The binder covered a loop-rich surface of a DUF4304 domain-containing protein from Bacteroides. One loop presented leucine, proline and aromatic side chains, flanked by a small aliphatic patch and by helices bearing polar and charged groups.

Target sequence: MKELRKKVMLLLGERLLEFGFKKKVLNTFVRQLDDNRIQNIGFTIANCGQKYSFYLNPVIGVAYKNVNRLSAQLNNALPFKYPEYVYATISTPLGYLMPENTFKEWKFSNQENVEKEVNSMADAIIEYGLPYLNEFSDEDNLVYGLECDKFHIGEVKYDLLPIFYYLRGNNERALQCIENAIKMLGQVHSQEDYEILERLAADNGELYALDNKSLNAYMIFVENFKRMIEMKSCKGEVLQ

Starting minibinder, 79 residues: SLKEEVKKAIKENKSELMSFFQGKAPFTDKTFLSDVSLEAKEMIVKIANENAEEIYELLEESNDKEELVELLIKLLEKE

Computed backbone of the complex, before any changes:
């Protein structure tokens, strides 16, 4: 198993090196575009209880270091020191970039032609993954994609859009995105949920409240963001 | 004690910790270990930062959540 995995990553690395990708820790292939932008090709790995084989699902991602750092800061993230190229600003499994538009994985086994299967996976990464990486390494394309909800990243988009607008100097648009996110997150419970709580309160003579963990967590980001803007406004006329 | 709280958190959150250390869960995941105290989370991160190379080596070769748990508990006992 371990030797087969090393062989697969070595062979894949030979195919991706032509495009400037180098293998880093955690089985991630990285191409650094500049001081801020990184393209990564990572994998989910499964063996499905099999002793002599495993499956790889490539995950294609772009990282904007400044965005990721600020997002972490504004969310009071714990100070984890793993390399920044491990984490993507946006990413997607490769299969959703292919014509099939579904989950796709490649199986590797010592009893099969490993090189053929690696080449099949590499061909798919090159044909379908690289165009995605190149498209969203353009910040305008990425911001447009976030506005159109192209990436299916759930609530993470509510952190990213305000940060992109802030970094562009557009605090008005950033705050508008935050107001919209608060509205959307405040709608997490259905009318039926509230009706059930009202009935329980009436039946038991107690007051019940729905917990909104997503909105509560987002308010940490909101408060930190507003504080950052306020401090920069007071000092920004001098420090910019 | 804090060590016993941290040990319990590690054992109870294997899948979340695996995803976190593999870089599949962003640092900004606001539900990350939501039932664990901040003090216990800080200890886990401290241990991970101090022993990152050993954790990298495990994760390069293994997807076994129990191996990650055993390593984290071993590292915790050194604190």
């Amino acid at each position: 198993m371990k030797e087969l995995r090393k062989k697969v990553m070595l062979l894949l690395g030979e195919r991706l090196l032509e495009f400037g990708f180098k293998k880093k820790v955690l089985n991630t292939f990285v191409r650094q575009l500049d001081d801020n932008r990184i393209q990564n090709i990572g994998f989910t790995i499964a063996n499905c209880g099999q002793k002599y084989s495993f499956y790889l699902n490539p995950v294609i991602g772009v990282a904007y270091k400044n965005v990721n750092r600020l997002s972490a800061q504004l969310n009071n993230a714990l100070p984890f020191k793993y390399p920044e190229y491990v984490y993507a600003t946006i990413s997607t499994p490769l299969g959703y970039l292919m014509p099939e538009n579904t989950f796709k994985e490649w199986k590797f086994s010592n009893q099969e032609n490993v090189e053929k299967e690696v080449n099949s996976m590499a061909d798919a990464i090159i044909e379908y993954g690289l165009p995605y990486l190149n498209e969203f390494s353009d910040e305008d394309n990425l911001v447009y994609g976030l506005e159109c909800d192209k990436f299916h990243i759930g609530e993470v988009k509510y952190d990213l859009l305000p940060i992109f607008y802030y970094l562009r100097g557009n605090n008005e648009r950033a705050l508008q995105c935050i107001e919209n996110a608060i509205k959307m997150l405040g709608q997490v419970h259905s009318q039926e949920d509230y009706e059930i709580l009202e009935r329980l309160a009436a039946d038991n003579g107690e007051l019940y409240a729905l917990d909104n963990k997503s909105l509560n967590a987002y308010m940490i980001f909101v408060e930190n963001f507003k504080r950052m803007i306020e401090m920069k406004s007071c000092k920004g006329e001098v420090l910019q | 004690s804090l060590k016993e709280e941290v040990k319990k958190a590690i054992k109870e959150n294997k899948s979340e910790l695996m995803s976190f250390f593999q870089g599949k869960a962003p640092f900004t995941d606001k539900t990350f270990l939501s039932d664990v105290s901040l003090e216990a989370k800080e200890m886990i991160v401290k241990i991970a930062n101090e022993n990152a190379e050993e954790i990298y080596e495990l994760l390069e070769e293994s997807n076994d959540k129990e191996e990650l748990v055993e390593l984290l508990i071993k590292l915790l006992e050194k604190e």

All structures and binding outcomes described here were computed, and none was measured.

At the start, the binder's first helix lay against target Phe80 and Tyr82, the following loop reached target Asn75 and Asp159, and the second helix ran from target Leu78 to Val25 and Leu26. Each variant made substitutions in the parent, the best binder so far, and they were carried forward only if it ranked higher.

## Variant 1: positions 56 and 63

Tyr56 to Ile with Asn63 to Asp improved predicted binding, and both were kept. Ile56 still packed against target Val25 and Tyr82 but gave up Leu26 and Pro83. At position 63, a hydrogen bond moved from the backbone of target Ile45 to that of Asn47. Either substitution could have supplied the gain.

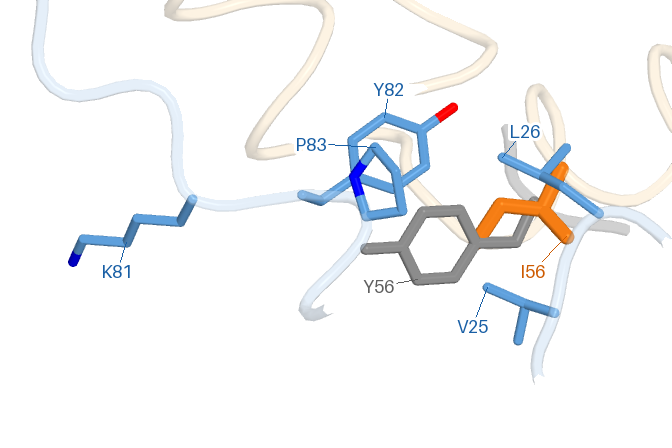
Tyr56 to Ile, with the old side chain gray, the new one orange, and target Val25, Leu26, Lys81, Tyr82 and Pro83 blue. Dashes in these pictures mark polar contacts in a single prediction; some don't hold up in repeat predictions, and the text doesn't count them.

## Variant 2: positions 25 and 48

With Ala25 to Phe and Ala48 to Tyr, the design ranked higher and became the parent. Phe25 only grazed target Tyr87, as alanine had. Tyr48 extended its position's packing from target Phe80 to include Tyr82, while binder Phe32 gained target Leu78 and Phe80. Fuller burial of this hydrophobic loop plausibly helped.

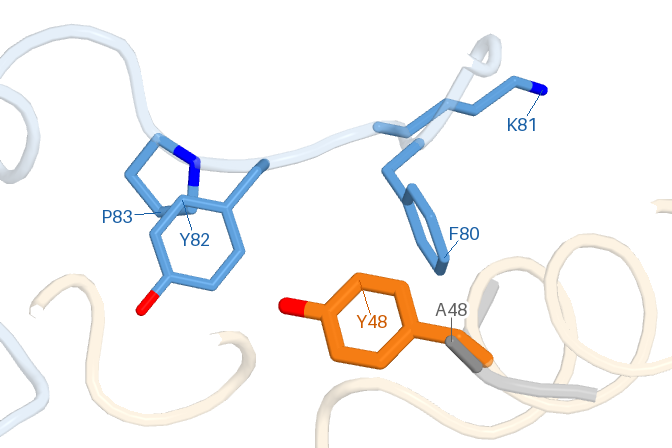
Ala48 to Tyr beside target Phe80, Lys81, Tyr82 and Pro83.

## Variant 3: positions 48 and 63

Tyr48 to Phe and Asp63 to Asn reduced predicted binding. Phe48 retained both aromatic partners, whereas Asn63 traded a salt bridge to target Arg5 and a hydrogen bond to the Asn47 backbone for packing against Ile45. The lost charge may have mattered, although the missing tyrosine hydroxyl could not be excluded.

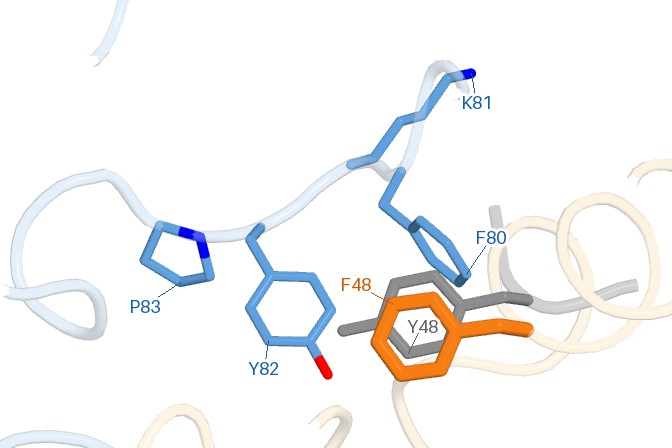
Tyr48 to Phe with target Phe80, Lys81, Tyr82 and Pro83.

## Variant 4: positions 25 and 28

Phe25 to Asp and Thr28 to Asn left predicted binding essentially unchanged. The old loop residues had merely brushed target Tyr87 and Ser71, respectively, and their replacements found no lasting partner. There was apparently little to lose.

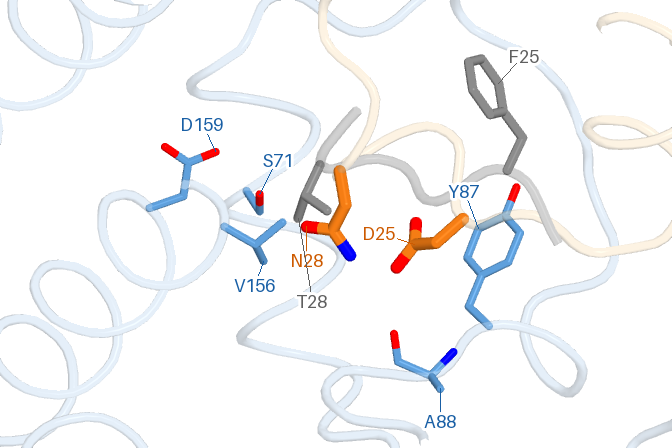
Thr28 to Asn and Phe25 to Asp near target Ser71, Tyr87 and Asp159.

## Variant 5: positions 20, 28 and 52

Phe20 to Met, Thr28 to Gln and Ala52 to Val raised computed binding, giving a new parent. Position 20 shifted from target Phe80 to Tyr82, and its backbone hydrogen-bonded to Tyr87. The longer Gln28 reached target Asn75, while Val52 lightly touched Lys81. Flexible side chains may have fitted better at 20 and 28, but their contributions were not separated.

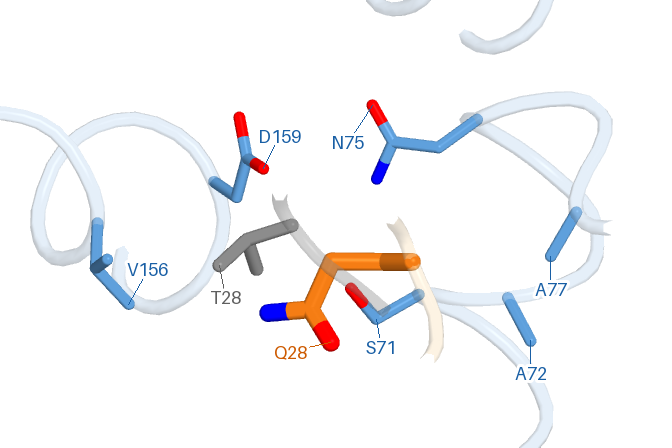
Thr28 to Gln near target Ser71, Ala72 and Asn75, with the old binder overlaid on the new pose.

## Variant 6: positions 25 and 56

The variant carrying Phe25 to Leu and Ile56 to Phe ranked about level with the parent. Leu25 stayed at the fringe of target Tyr87, and Phe56 met target Val25, Leu26 and Pro83 just as isoleucine had. This patch seemed to accept either hydrophobic shape.

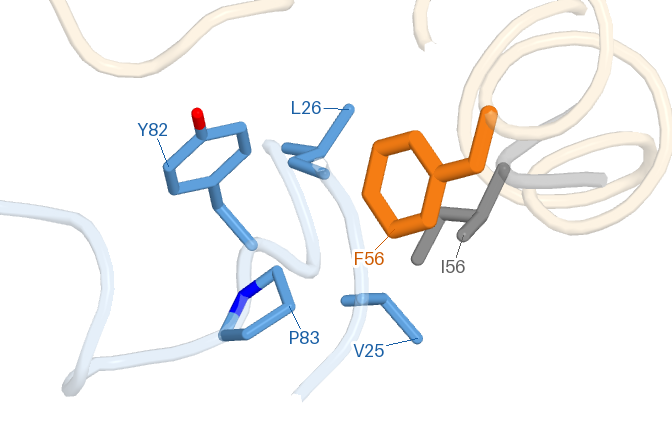
Ile56 to Phe beside target Val25, Leu26, Tyr82 and Pro83.

## Variant 7: positions 48 and 60

Tyr48 to Asp with Glu60 to Asp sharply reduced predicted binding. The binder could not be placed reliably, so its new contacts were unknown. In the parent, Tyr48 had covered target Phe80 and Tyr82, and Glu60 had lain against Val25 and Leu26. A carboxylate facing aromatic rings was a likely liability, possibly compounded by the shortening at 60.

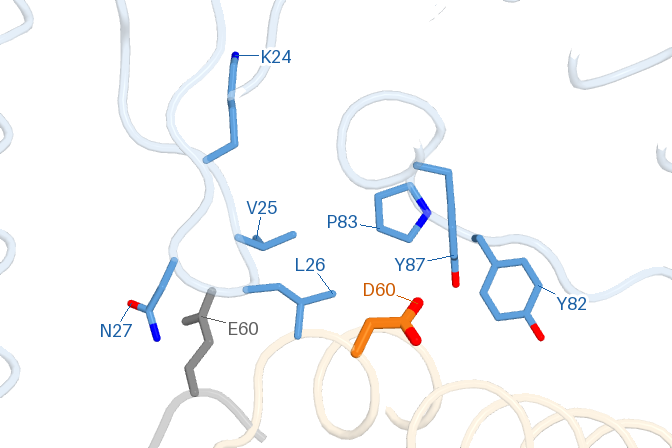
Glu60 to Asp near target Val25, Leu26 and Asn27, with the variant overlaid on the parent's pose.

## Variant 8: positions 26, 31 and 58

After Pro26 to Tyr, Thr31 to Asp and Leu58 to Val, computed binding went down. None of the original residues had steadily touched the target. Tyr26 skimmed target Tyr87, Ser91 and Pro93, and binder Lys24 lost target Thr44. These contacts explained little, though removing proline may have loosened the loop.

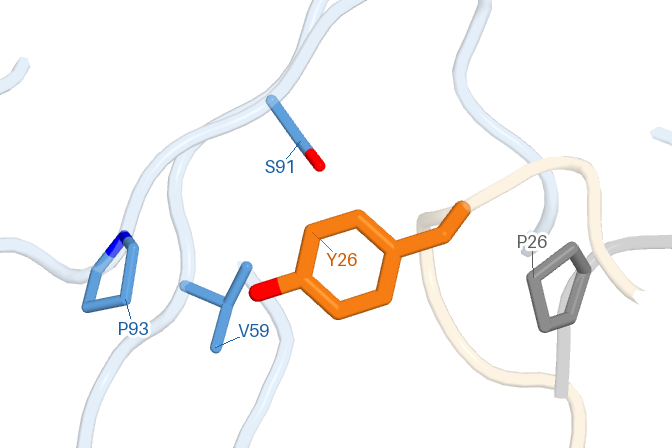
Pro26 to Tyr near target Val59, Ser91 and Pro93, with the old binder overlaid on the new pose.

## Variant 9: positions 28 and 30

Gln28 to Thr with Lys30 to Gln was expected to hurt binding greatly. Thr28 still met target Asn75. Lys30, however, had formed a salt bridge with target Asp159, hydrogen-bonded to Asn75 and packed against Ala217, whereas Gln30 met only Ile220. Binder Lys24 and Phe27 also lost packing, suggesting that the charge had helped anchor the loop.

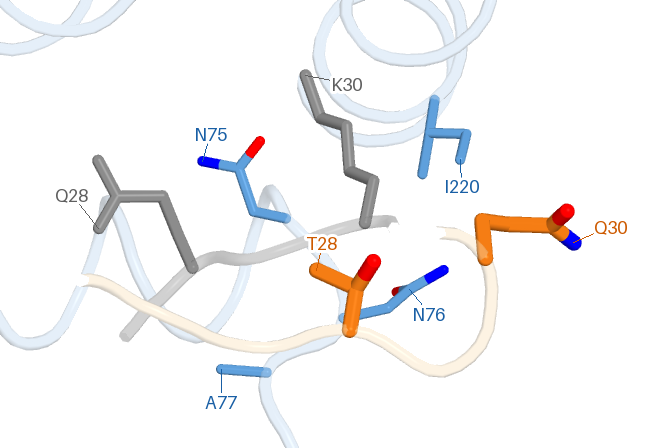
Lys30 to Gln and Gln28 to Thr near target Asn75 and Ile220, with the old binder overlaid on the new pose.

## Variant 10: positions 25 and 27

Phe25 to Tyr and Phe27 to Tyr made no clear difference to predicted binding. Tyr25 had no steady partner. Tyr27 kept target Asn68 and Tyr87 but lost Ala72 and Tyr82, while binder Gln28 picked up target Val156, perhaps in compensation.

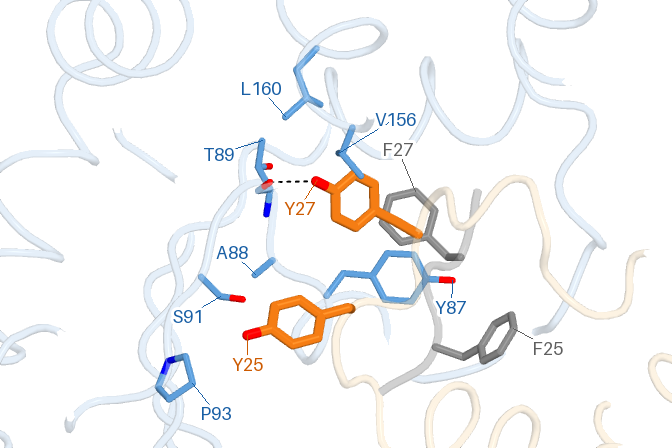
Phe27 to Tyr and Phe25 to Tyr near target Tyr87, Pro93 and Val156.

## Variant 11: positions 30 and 61

With Lys30 to Val and Glu61 to Gln, the design ranked far lower. Val30 packed against target Asn75, Ala217 and Ile220 but could form neither the hydrogen bond nor the salt bridge. Gln61 stayed against target Lys2. Together with variant 9, this suggested that packing could not replace the lysine's charged tip.

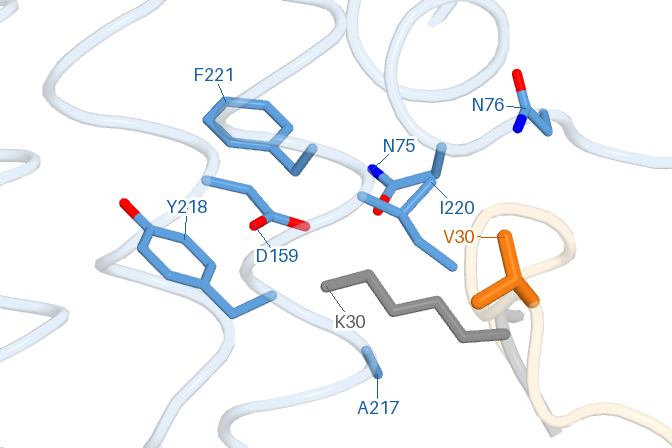
Lys30 to Val among target Asn75, Asp159, Ala217 and Ile220.

## Variant 12: positions 22 and 63

Gln22 to Phe and Asp63 to Glu lowered computed binding. Position 22 remained marginal beside target Leu26 and Val86. Glu63 engaged target Ile45 and its backbone, replacing what in this parent were faint contacts with Arg5 and Asn47. Binder Phe27 lost target Tyr87, but no clear cause emerged.

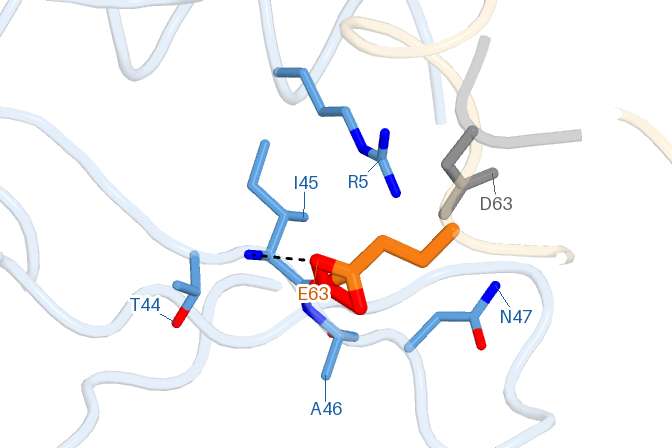
Asp63 to Glu near target Arg5, Ile45 and Asn47.

## Variant 13: positions 25 and 45

Phe25 to Leu with Val45 to Tyr brought a large fall in predicted binding. Leu25 had been tolerated in variant 6, which pointed to position 45. Valine had nestled against target Leu78, Pro79 and Phe80, and tyrosine lost Pro79. Binder Phe32 and Ile44 also came away from target Phe80, as though displaced by the bulky ring.

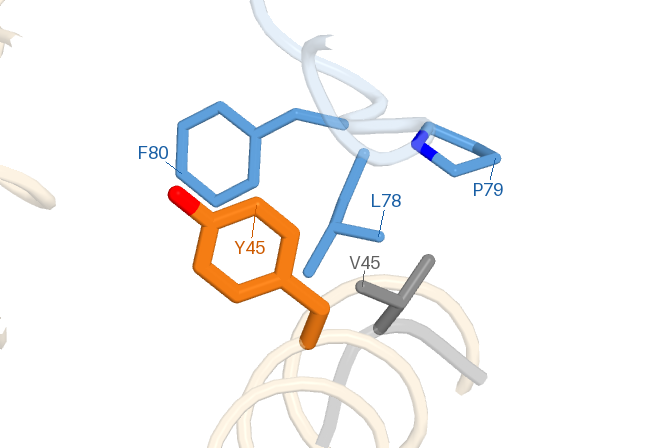
Val45 to Tyr beside target Leu78, Pro79 and Phe80.

## Variant 14: positions 24, 26 and 58

The combination of Lys24 to Tyr, Pro26 to Tyr and Leu58 to Val ranked lower. Tyr24 kept target Thr44, added packing against Phe43 and hydrogen-bonded to its backbone, while Tyr26 made only glancing contacts. The substitutions at 26 and 58, shared with variant 8, may have disturbed the binder's own structure.

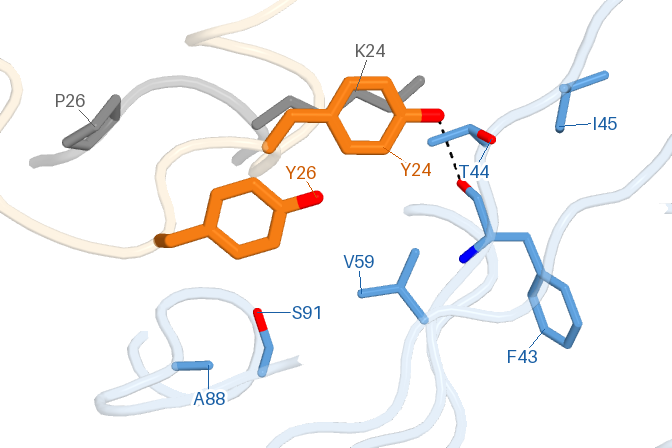
Lys24 to Tyr and Pro26 to Tyr near target Phe43, Thr44 and Ala88.

## Variant 15: positions 59 and 60

Leu59 to Ala and Glu60 to Asp were expected to hurt binding. Alanine scarcely reached target Leu26, against which leucine had packed. Asp60 added hydrogen bonding to target Asn27 but lost Val25. The new polar contacts apparently did not repay the loss of nonpolar cover.

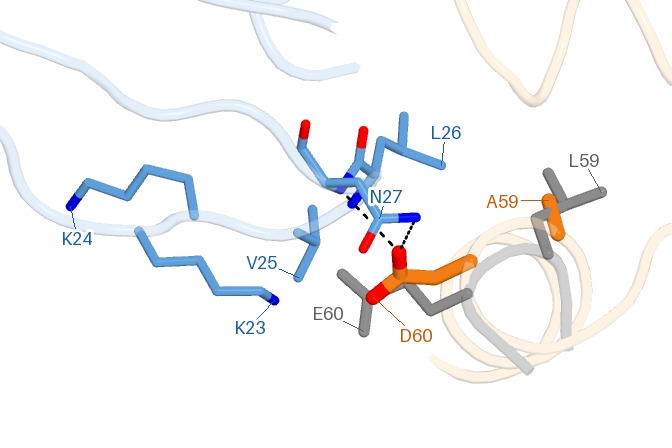
Glu60 to Asp and Leu59 to Ala beside target Val25, Leu26 and Asn27.

## Variant 16: positions 44 and 59

When Ile44 to Tyr was paired with Leu59 to Val, computed binding dropped steeply. Their packing against target Phe80 and Leu26, respectively, dwindled to a light touch, and binder Phe32 also lost target Phe80. Loosening both hydrophobic patches at once could explain the size of the drop.

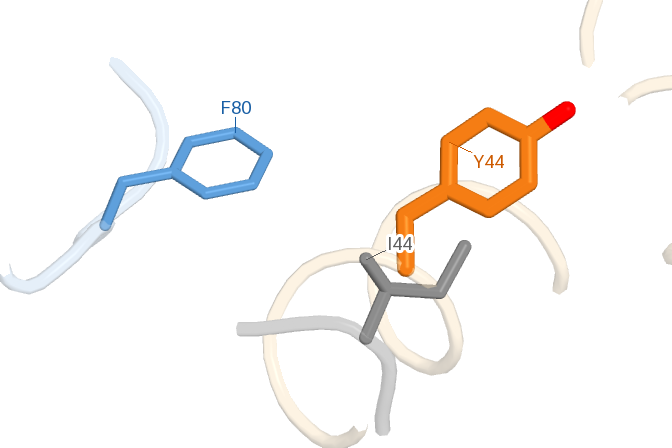
Ile44 to Tyr beside target Phe80.

## Variant 17: positions 25 and 45

Phe25 to Tyr with Val45 to Ile greatly reduced predicted binding. Tyr25, tolerated in variant 10, again lacked a partner. Ile45 kept target Leu78, Pro79 and Phe80, but binder Ile44 lost target Phe80 and binder Ile56 lost target Pro83. These modest changes hardly accounted for the result, though even an extra methylene may have crowded the site.

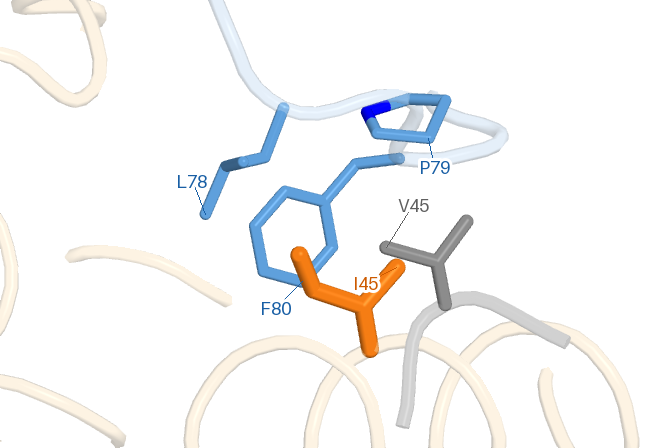
Val45 to Ile beside target Leu78, Pro79 and Phe80.

## What the predictions favored

The best design was variant 5, which ranked far above the start and carried Met20, Phe25, Gln28, Tyr48, Val52, Ile56 and Asp63.

Final sequence: SLKEEVKKAIKENKSELMSMFQGKFPFQDKTFLSDVSLEAKEMIVKIYNENVEEIIELLEESDDKEELVELLIKLLEKE

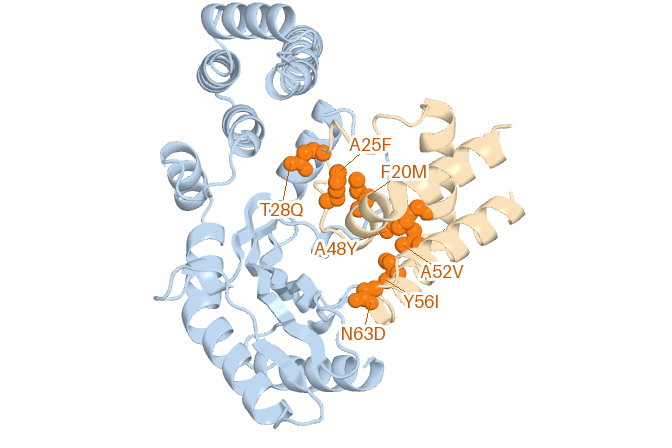
The final complex, with the target pale blue, the binder pale orange and side chains that differ from the start as orange spheres.

The predictions favored a close hydrophobic fit around target Leu78, Phe80 and Tyr82. The binder supplied it with compact Val45, aliphatic Ile44 and Met20, and aromatic residues at 21, 27, 32 and 48, while its Asn49 hydrogen-bonded to the target loop's backbone. On one flank, the favored arrangement set positively charged Lys30 against target Asp159 and Asn75, with binder Gln28 alongside. On the other, target Val25 and Leu26 were best covered by binder Ile or Phe at 56, Leu59 and the long side chain of Glu60. Aspartate was favored at binder position 63, and position 25 tolerated varied chemistry.

Because substitutions came in groups, the cautions for individual binder positions remained inferences. The predictions argued most strongly against enlarging Val45, neutralizing Lys30, and placing aspartate at 48 or tyrosine at 44. They also disfavored shortening 59 and 60, and replacing Pro26 and Leu58 together, even though neither steadily touched the target.